Target, a DUF6894 domain-containing protein from Rhizobium: MVMTRFYFHIRHGDQVERDLEGIEFPSVQAAEQEALKAAREMVAELVMQGQRIQDKIFEIDDEDGNRVLAVPFLSTVID

Starting binder, a nanobody (VHH), numbered sequentially along its chain: QVQLVESGGGLVQAGGSLRLSCAASGSISSIIAMGWYRQAPGKERELVAAILIGVGFLYYADSVKGRFTISRDNAKNTVYLQMNSLKPEDTAVYYCAAYDLETQYLYWGQGTQVTVSS

The site comprised a helical stretch of the target from K37 to Q49, the following loop from G50 to Q54, and residues between L74 and D79. The binder's framework residues Y37 and L47 and its CDR2 residue A50 gathered around target M48. The rest of CDR2 lay mainly along the helix, while CDR3 reached the loop. All structures and binding outcomes here are computed predictions, with no experimental measurements behind them.

Each round mutated the parent, meaning the best binder so far, which changed only when a variant improved on it.

## Round 1: L52W

Introduced into CDR2, L52W gave a lower predicted affinity. Leucine had packed against target R40, V43, A44 and V77. Tryptophan kept A44 and V77 but traded the others for V47 and M48, and binder Q104 lost its hydrogen bond to target R52. New CDR3 contacts with target Q54 and I78 evidently did not compensate.

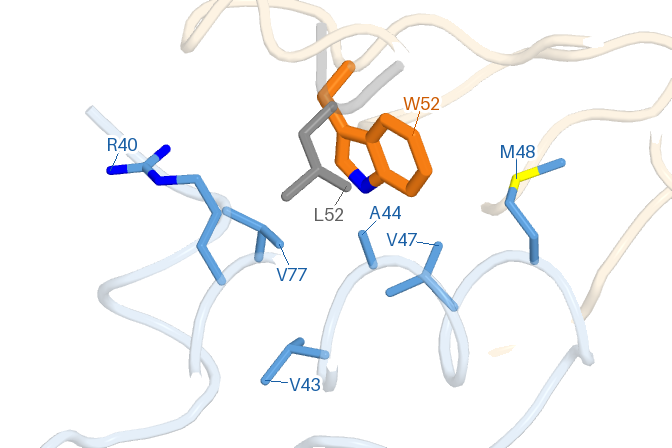
L52W beside target R40, V43, A44, V47, M48 and V77, with the old side chain gray, the new one orange and target residues blue. Only one of the repeated predictions is pictured each time, with dashes for its possible hydrogen bonds; a bond that most other predictions lack is treated as absent in the text.

## Round 2: V55L

With V55L in CDR2, the binder was predicted to underperform the parent. Valine had only grazed target R40 and T76, whereas the longer leucine packed against T76. The contacts did not explain the decline.

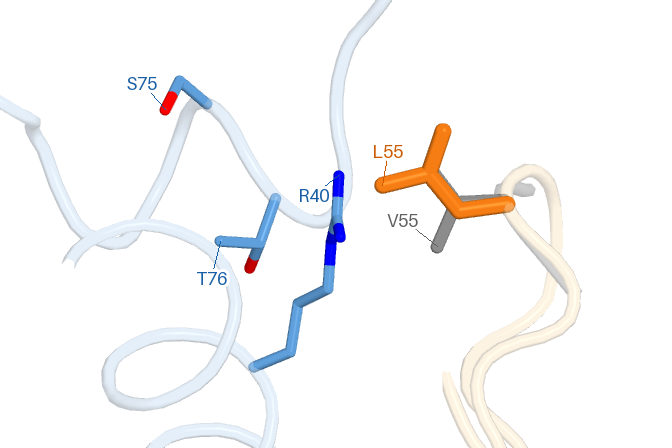
V55L with target R40, S75 and T76.

## Round 3: Y59F

Y59F left predicted affinity about the same, so the parent stayed. Removing the hydroxyl from this CDR2 residue cost a hydrogen bond to target E45, but the ring still packed on A44 and E45. The bond apparently added little, as often happens when water can satisfy the same groups.

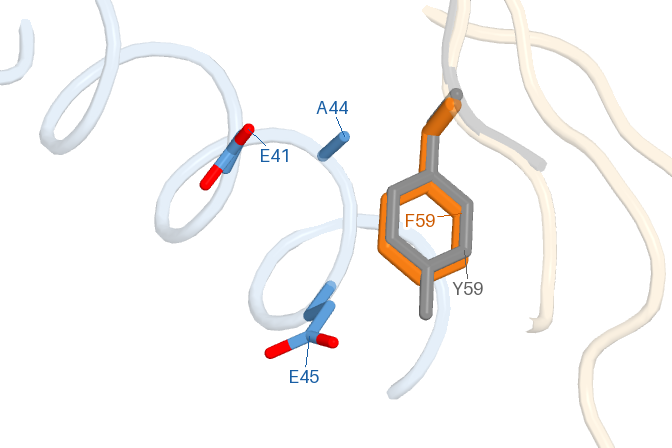
Y59F with target E41, A44 and E45.

## Round 4: F57D

F57D in CDR2 compromised predicted affinity. Phenylalanine had lain against target R40 and E41, while aspartate made no stable contact. Charged side chains have hydrocarbon stems that a ring can cover, and a short carboxylate was probably a poor substitute, even with an arginine to pair with.

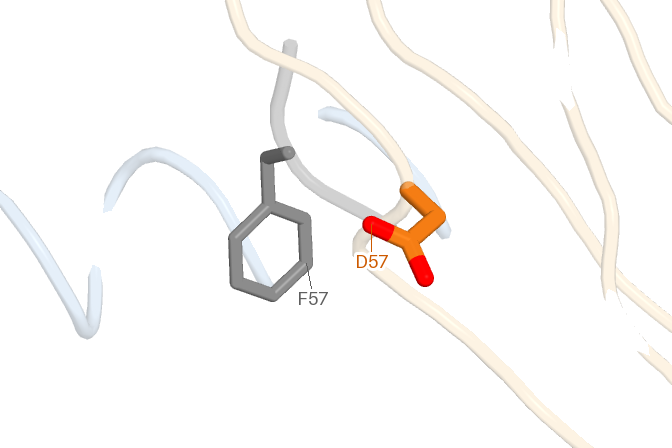
F57D, with the old binder laid onto the new pose and no target residue close enough to draw.

## Round 5: Q104N

Carrying Q104N in CDR3, the binder was expected to outbind the parent. Glutamine had both packed on and hydrogen-bonded to target R52. Asparagine, one methylene shorter, kept the packing but bonded to target Q54 instead, and the backbone of binder L101 also gained a hydrogen bond to Q54. The shorter amide seemed to seat CDR3 better against the target loop. This variant became the parent.

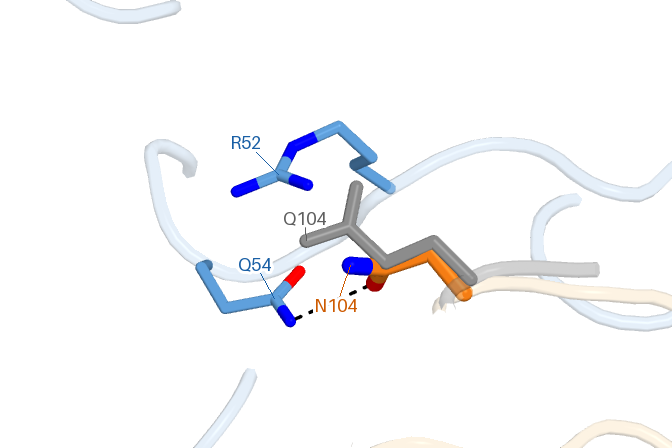
Q104N with target R52 and Q54.

## Round 6: A97Y

A97Y, at the base of CDR3, sharply lowered predicted affinity. Tyrosine packed on target M48, which alanine had only brushed. Although contacts with target V47 and Q54 appeared elsewhere, binder L52, Y59 and L106 lost their packing on target R40, E45 and M48, respectively. The rigid ring probably disturbed the surrounding fit.

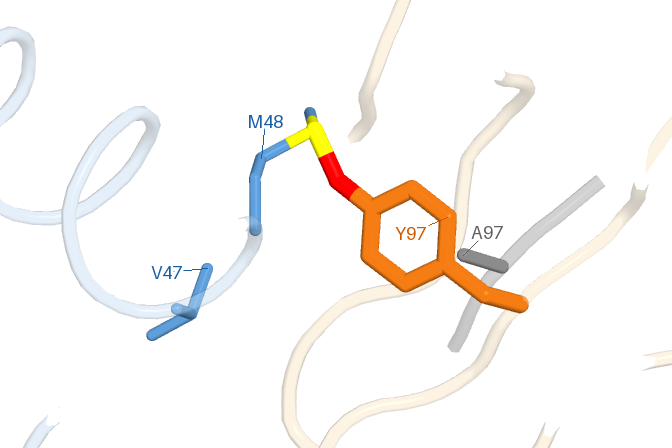
A97Y with target V47 and M48.

## Round 7: L106Y

Placed in CDR3, L106Y gave a far weaker predicted affinity. Leucine had rested on target M48, Q49 and G50, where the helix ends. The variant could not be placed reliably on the target, so crowding by the larger ring was only a possible explanation.

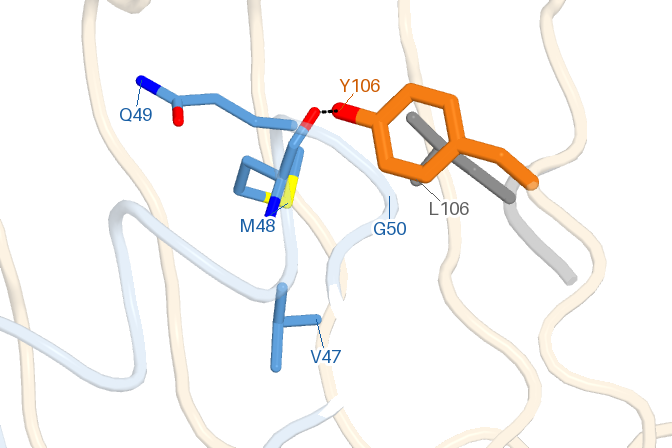
L106Y with target V47, M48, Q49 and G50.

## Round 8: A33M

With A33M in CDR1, the binder was predicted to fall far behind the parent. Alanine had lightly touched target V47 and M48, and methionine packed on both, plus A44. However, binder A50 lost target M48, and binder L52 lost target V43 and A44. The added bulk appeared to displace its neighbors.

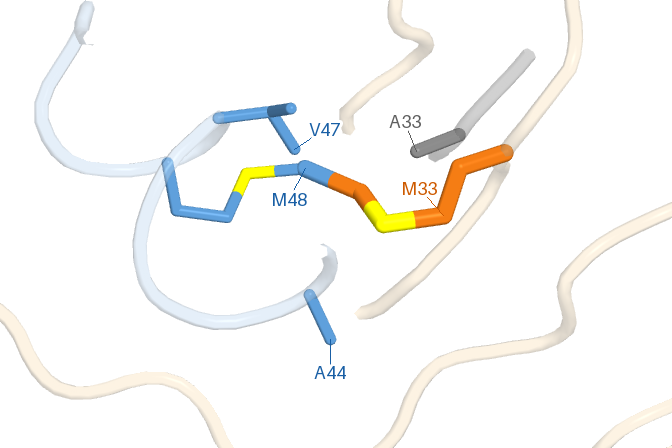
A33M with target A44, V47 and M48.

## Round 9: L101D

L101D in CDR3 cut predicted affinity steeply. Leucine had packed on target I53 and L74, with its backbone hydrogen-bonded to Q54. Aspartate kept only a faint touch on Q54, and binder L52 also lost target V77. A carboxylate prefers water and was probably ill suited to this hydrophobic patch.

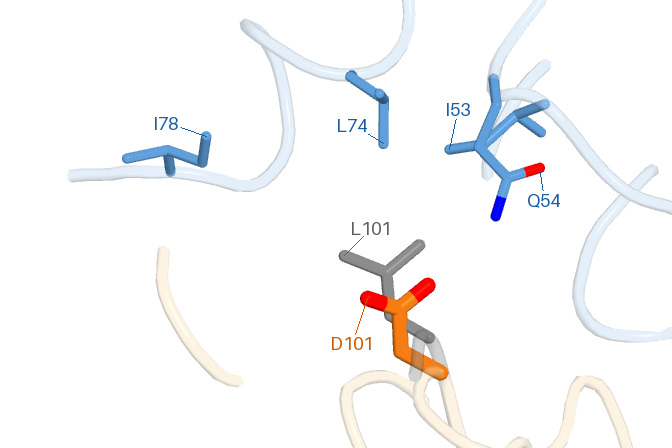
L101D with target I53, Q54, L74 and I78.

## Round 10: G54R

Introducing G54R into CDR2 improved predicted affinity. Glycine had made no lasting contact, whereas arginine packed on target I78. Its long hydrocarbon stem plausibly extended the interface while leaving the charged tip in water. No salt bridge to target D79 was evident. G54R joined Q104N in the new parent.

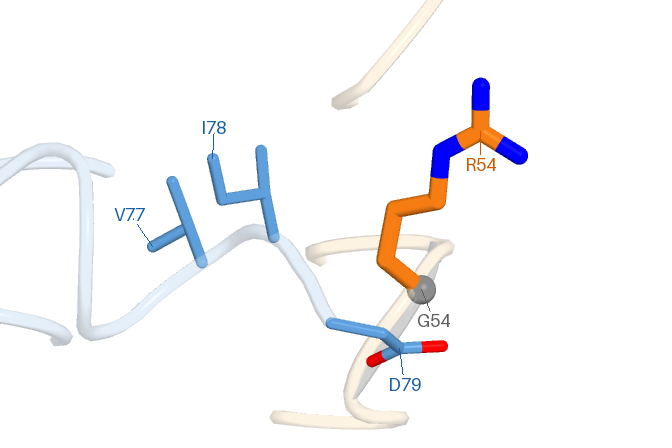
G54R with target V77, I78 and D79.

## Round 11: F57N

With F57N included, the binder was expected to do much worse than the parent. Asparagine kept phenylalanine's contact with target R40 but not E41. Binder Y59 also lost target A44, and binder L106 lost target Q49. Like aspartate, this small polar residue seemed unable to replace the ring, so negative charge was unlikely to be the whole problem.

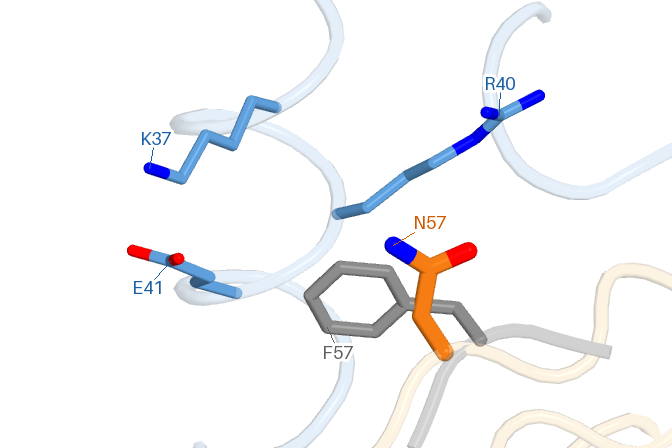
F57N with target K37, R40 and E41.

## Round 12: F57W

F57W lowered predicted affinity. Tryptophan packed on target R40 and E41 just as phenylalanine had, but neighboring binder Y59 lost its packing on target A44 and its hydrogen bond to E45. Since Y59F had tolerated losing that bond, disturbed packing was the likelier cause.

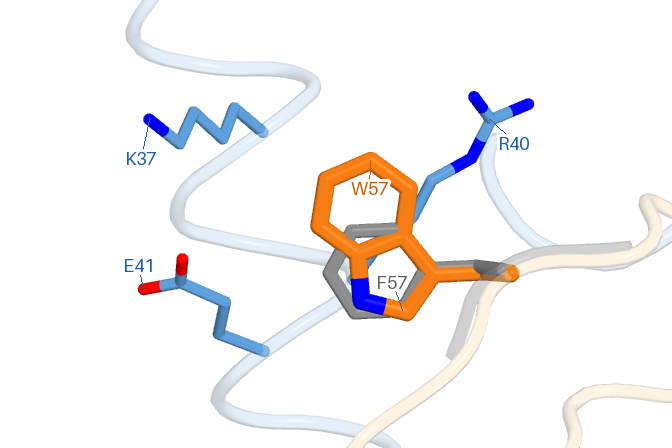
F57W with target K37, R40 and E41.

## Round 13: L106S

Introduced into the parent, L106S gave a reduced predicted affinity. Leucine's packing on target M48, Q49 and G50 gave way to glancing contacts with V47 and G50. Serine was probably too small and polar to cover the end of the helix.

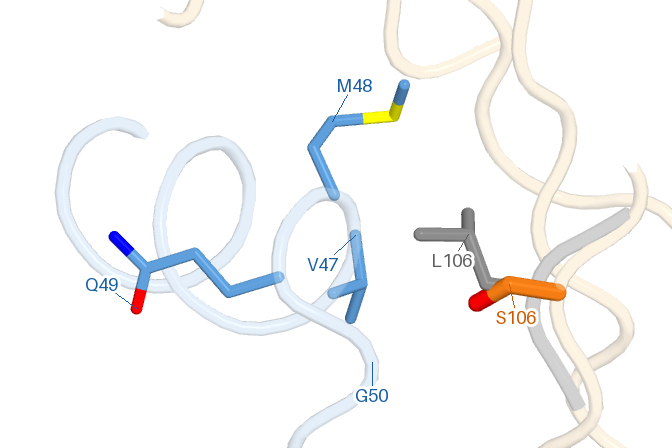
L106S with target V47, M48, Q49 and G50.

## Round 14: L52V

A binder bearing L52V was predicted to trail the parent badly. The shorter valine held target A44 and V77 but lost R40 and V43, and binder Y59 lost target A44 and its bond to E45. Binder V55 shifted from target V77 to T76, and binder I32 picked up V77. Even a new salt bridge from binder R54 to target D79 apparently could not offset the lost packing.

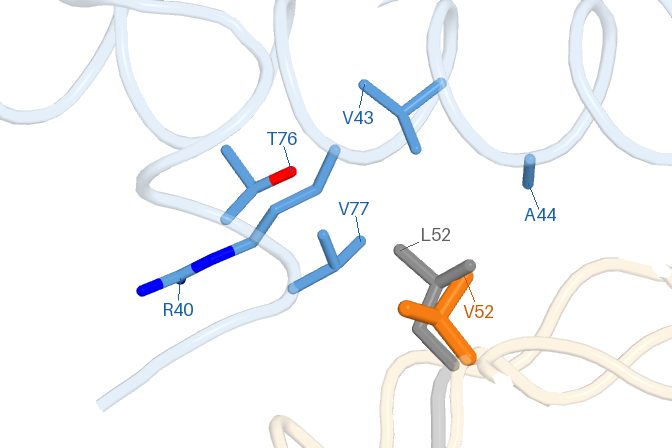
L52V with target R40, V43, A44, T76 and V77.

## Round 15: A33R

A33R greatly reduced predicted affinity. No trustworthy pose emerged, leaving the new contacts unknown. Alanine had sat just beside the hydrophobic target residues V47 and M48, where a long, charged side chain would probably be hard to accommodate.

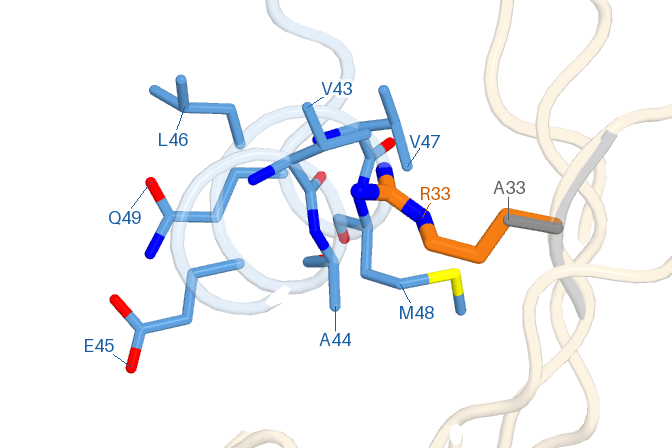
A33R, laid onto the earlier design's pose, with target residues V43 through Q49.

## Round 16: L52F

Adding L52F gave a much lower predicted affinity. Phenylalanine kept target A44 and V77 and gained V47, but lost R40 and V43. Binder V55 also lost target R40, while binder I32, F57 and L101 gained packing elsewhere. Larger or smaller, every replacement for leucine had given up target R40 and V43, suggesting that shape mattered beyond hydrophobicity.

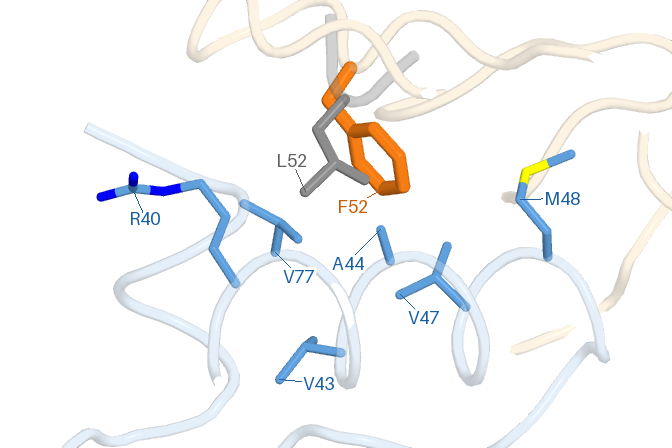
L52F with target R40, V43, A44, V47, M48 and V77.

## Round 17: L106I

With L106I, the binder was expected to underperform the parent. Isoleucine packed on target M48, Q49 and G50, as leucine had, so the contacts offered no explanation. Its branch nearer the backbone may have fitted less comfortably.

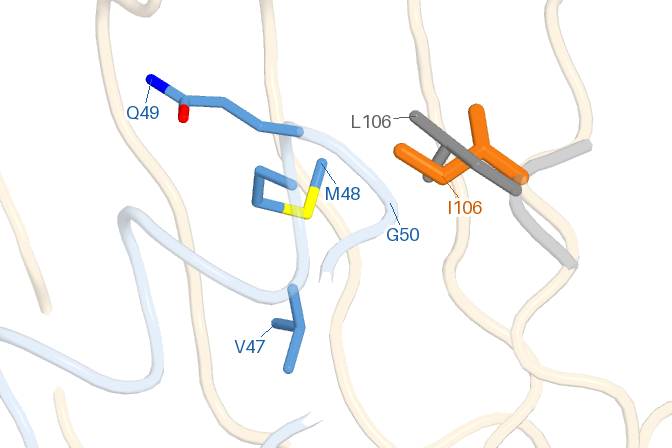
L106I with target V47, M48, Q49 and G50.

## Round 18: A33F

A33F caused a large drop in predicted affinity. Where alanine had skimmed target V47 and M48, phenylalanine packed on A44 and V47. Binder Y37 lost its hydrogen bond to the target M48 backbone, and binder L52 lost target V43 and A44, as it had with A33M. Position 33 seemed to have little room to spare.

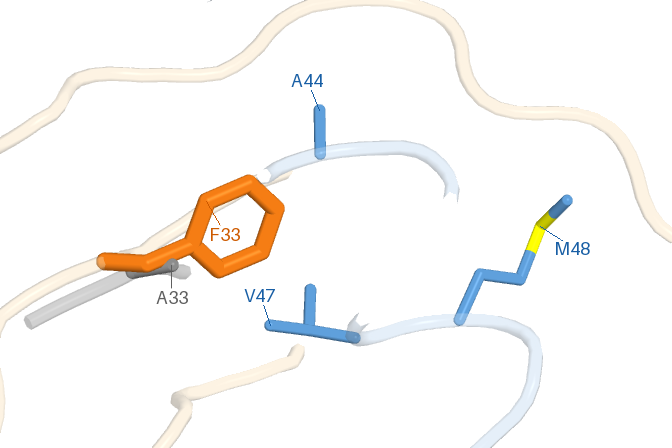
A33F with target A44, V47 and M48.

## Round 19: A97M

In the binder, A97M gave an essentially conserved predicted affinity and was not kept. Methionine turned alanine's light touch on target M48 into packing, with no other contacts changing. Its flexible chain may have fitted where tyrosine's ring could not, but the extra contact brought no evident benefit.

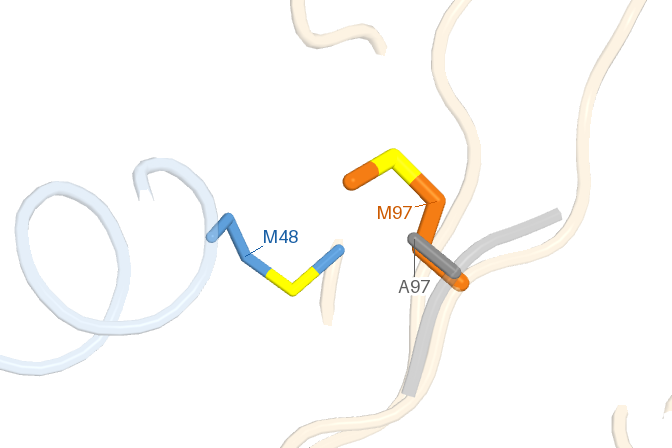
A97M with target M48.

## The final design

The best design combined Q104N and G54R: QVQLVESGGGLVQAGGSLRLSCAASGSISSIIAMGWYRQAPGKERELVAAILIRVGFLYYADSVKGRFTISRDNAKNTVYLQMNSLKPEDTAVYYCAAYDLETNYLYWGQGTQVTVSS

It was predicted to bind far better than the starting nanobody, and its interface was modelled with confidence.

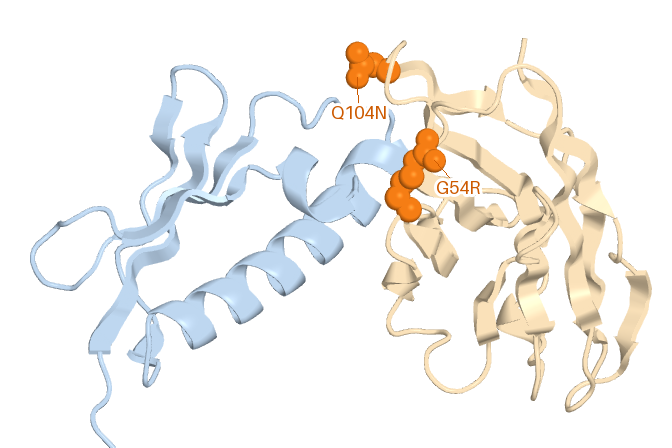
The final complex, with the target pale blue, the binder pale orange and side chains that differ from the start shown as orange spheres.

The predictions favored a closely fitted, largely hydrophobic surface over the target helix. Binder Y37, L47 and A50 surrounded target M48, though they were never varied. Leucine was preferred at binder position 52, bridging target R40, V43, A44 and V77, and at 106, covering the helix end. It also beat aspartate at 101, beside target L74. Binder position 57 favored phenylalanine against target R40 and E41, position 59 accepted tyrosine or phenylalanine, and 55 preferred valine to leucine.

The predicted gains came at the edges of this core: a short amide at binder 104, hydrogen-bonding to target Q54, and an arginine at binder 54, reaching target I78. The predictions argued against enlarging binder A33, placing a bulky ring at 97, reshaping the leucines at 52 and 106, or putting small polar residues at 57, 101 or 106. They favored adding contacts only where the existing packing stayed intact.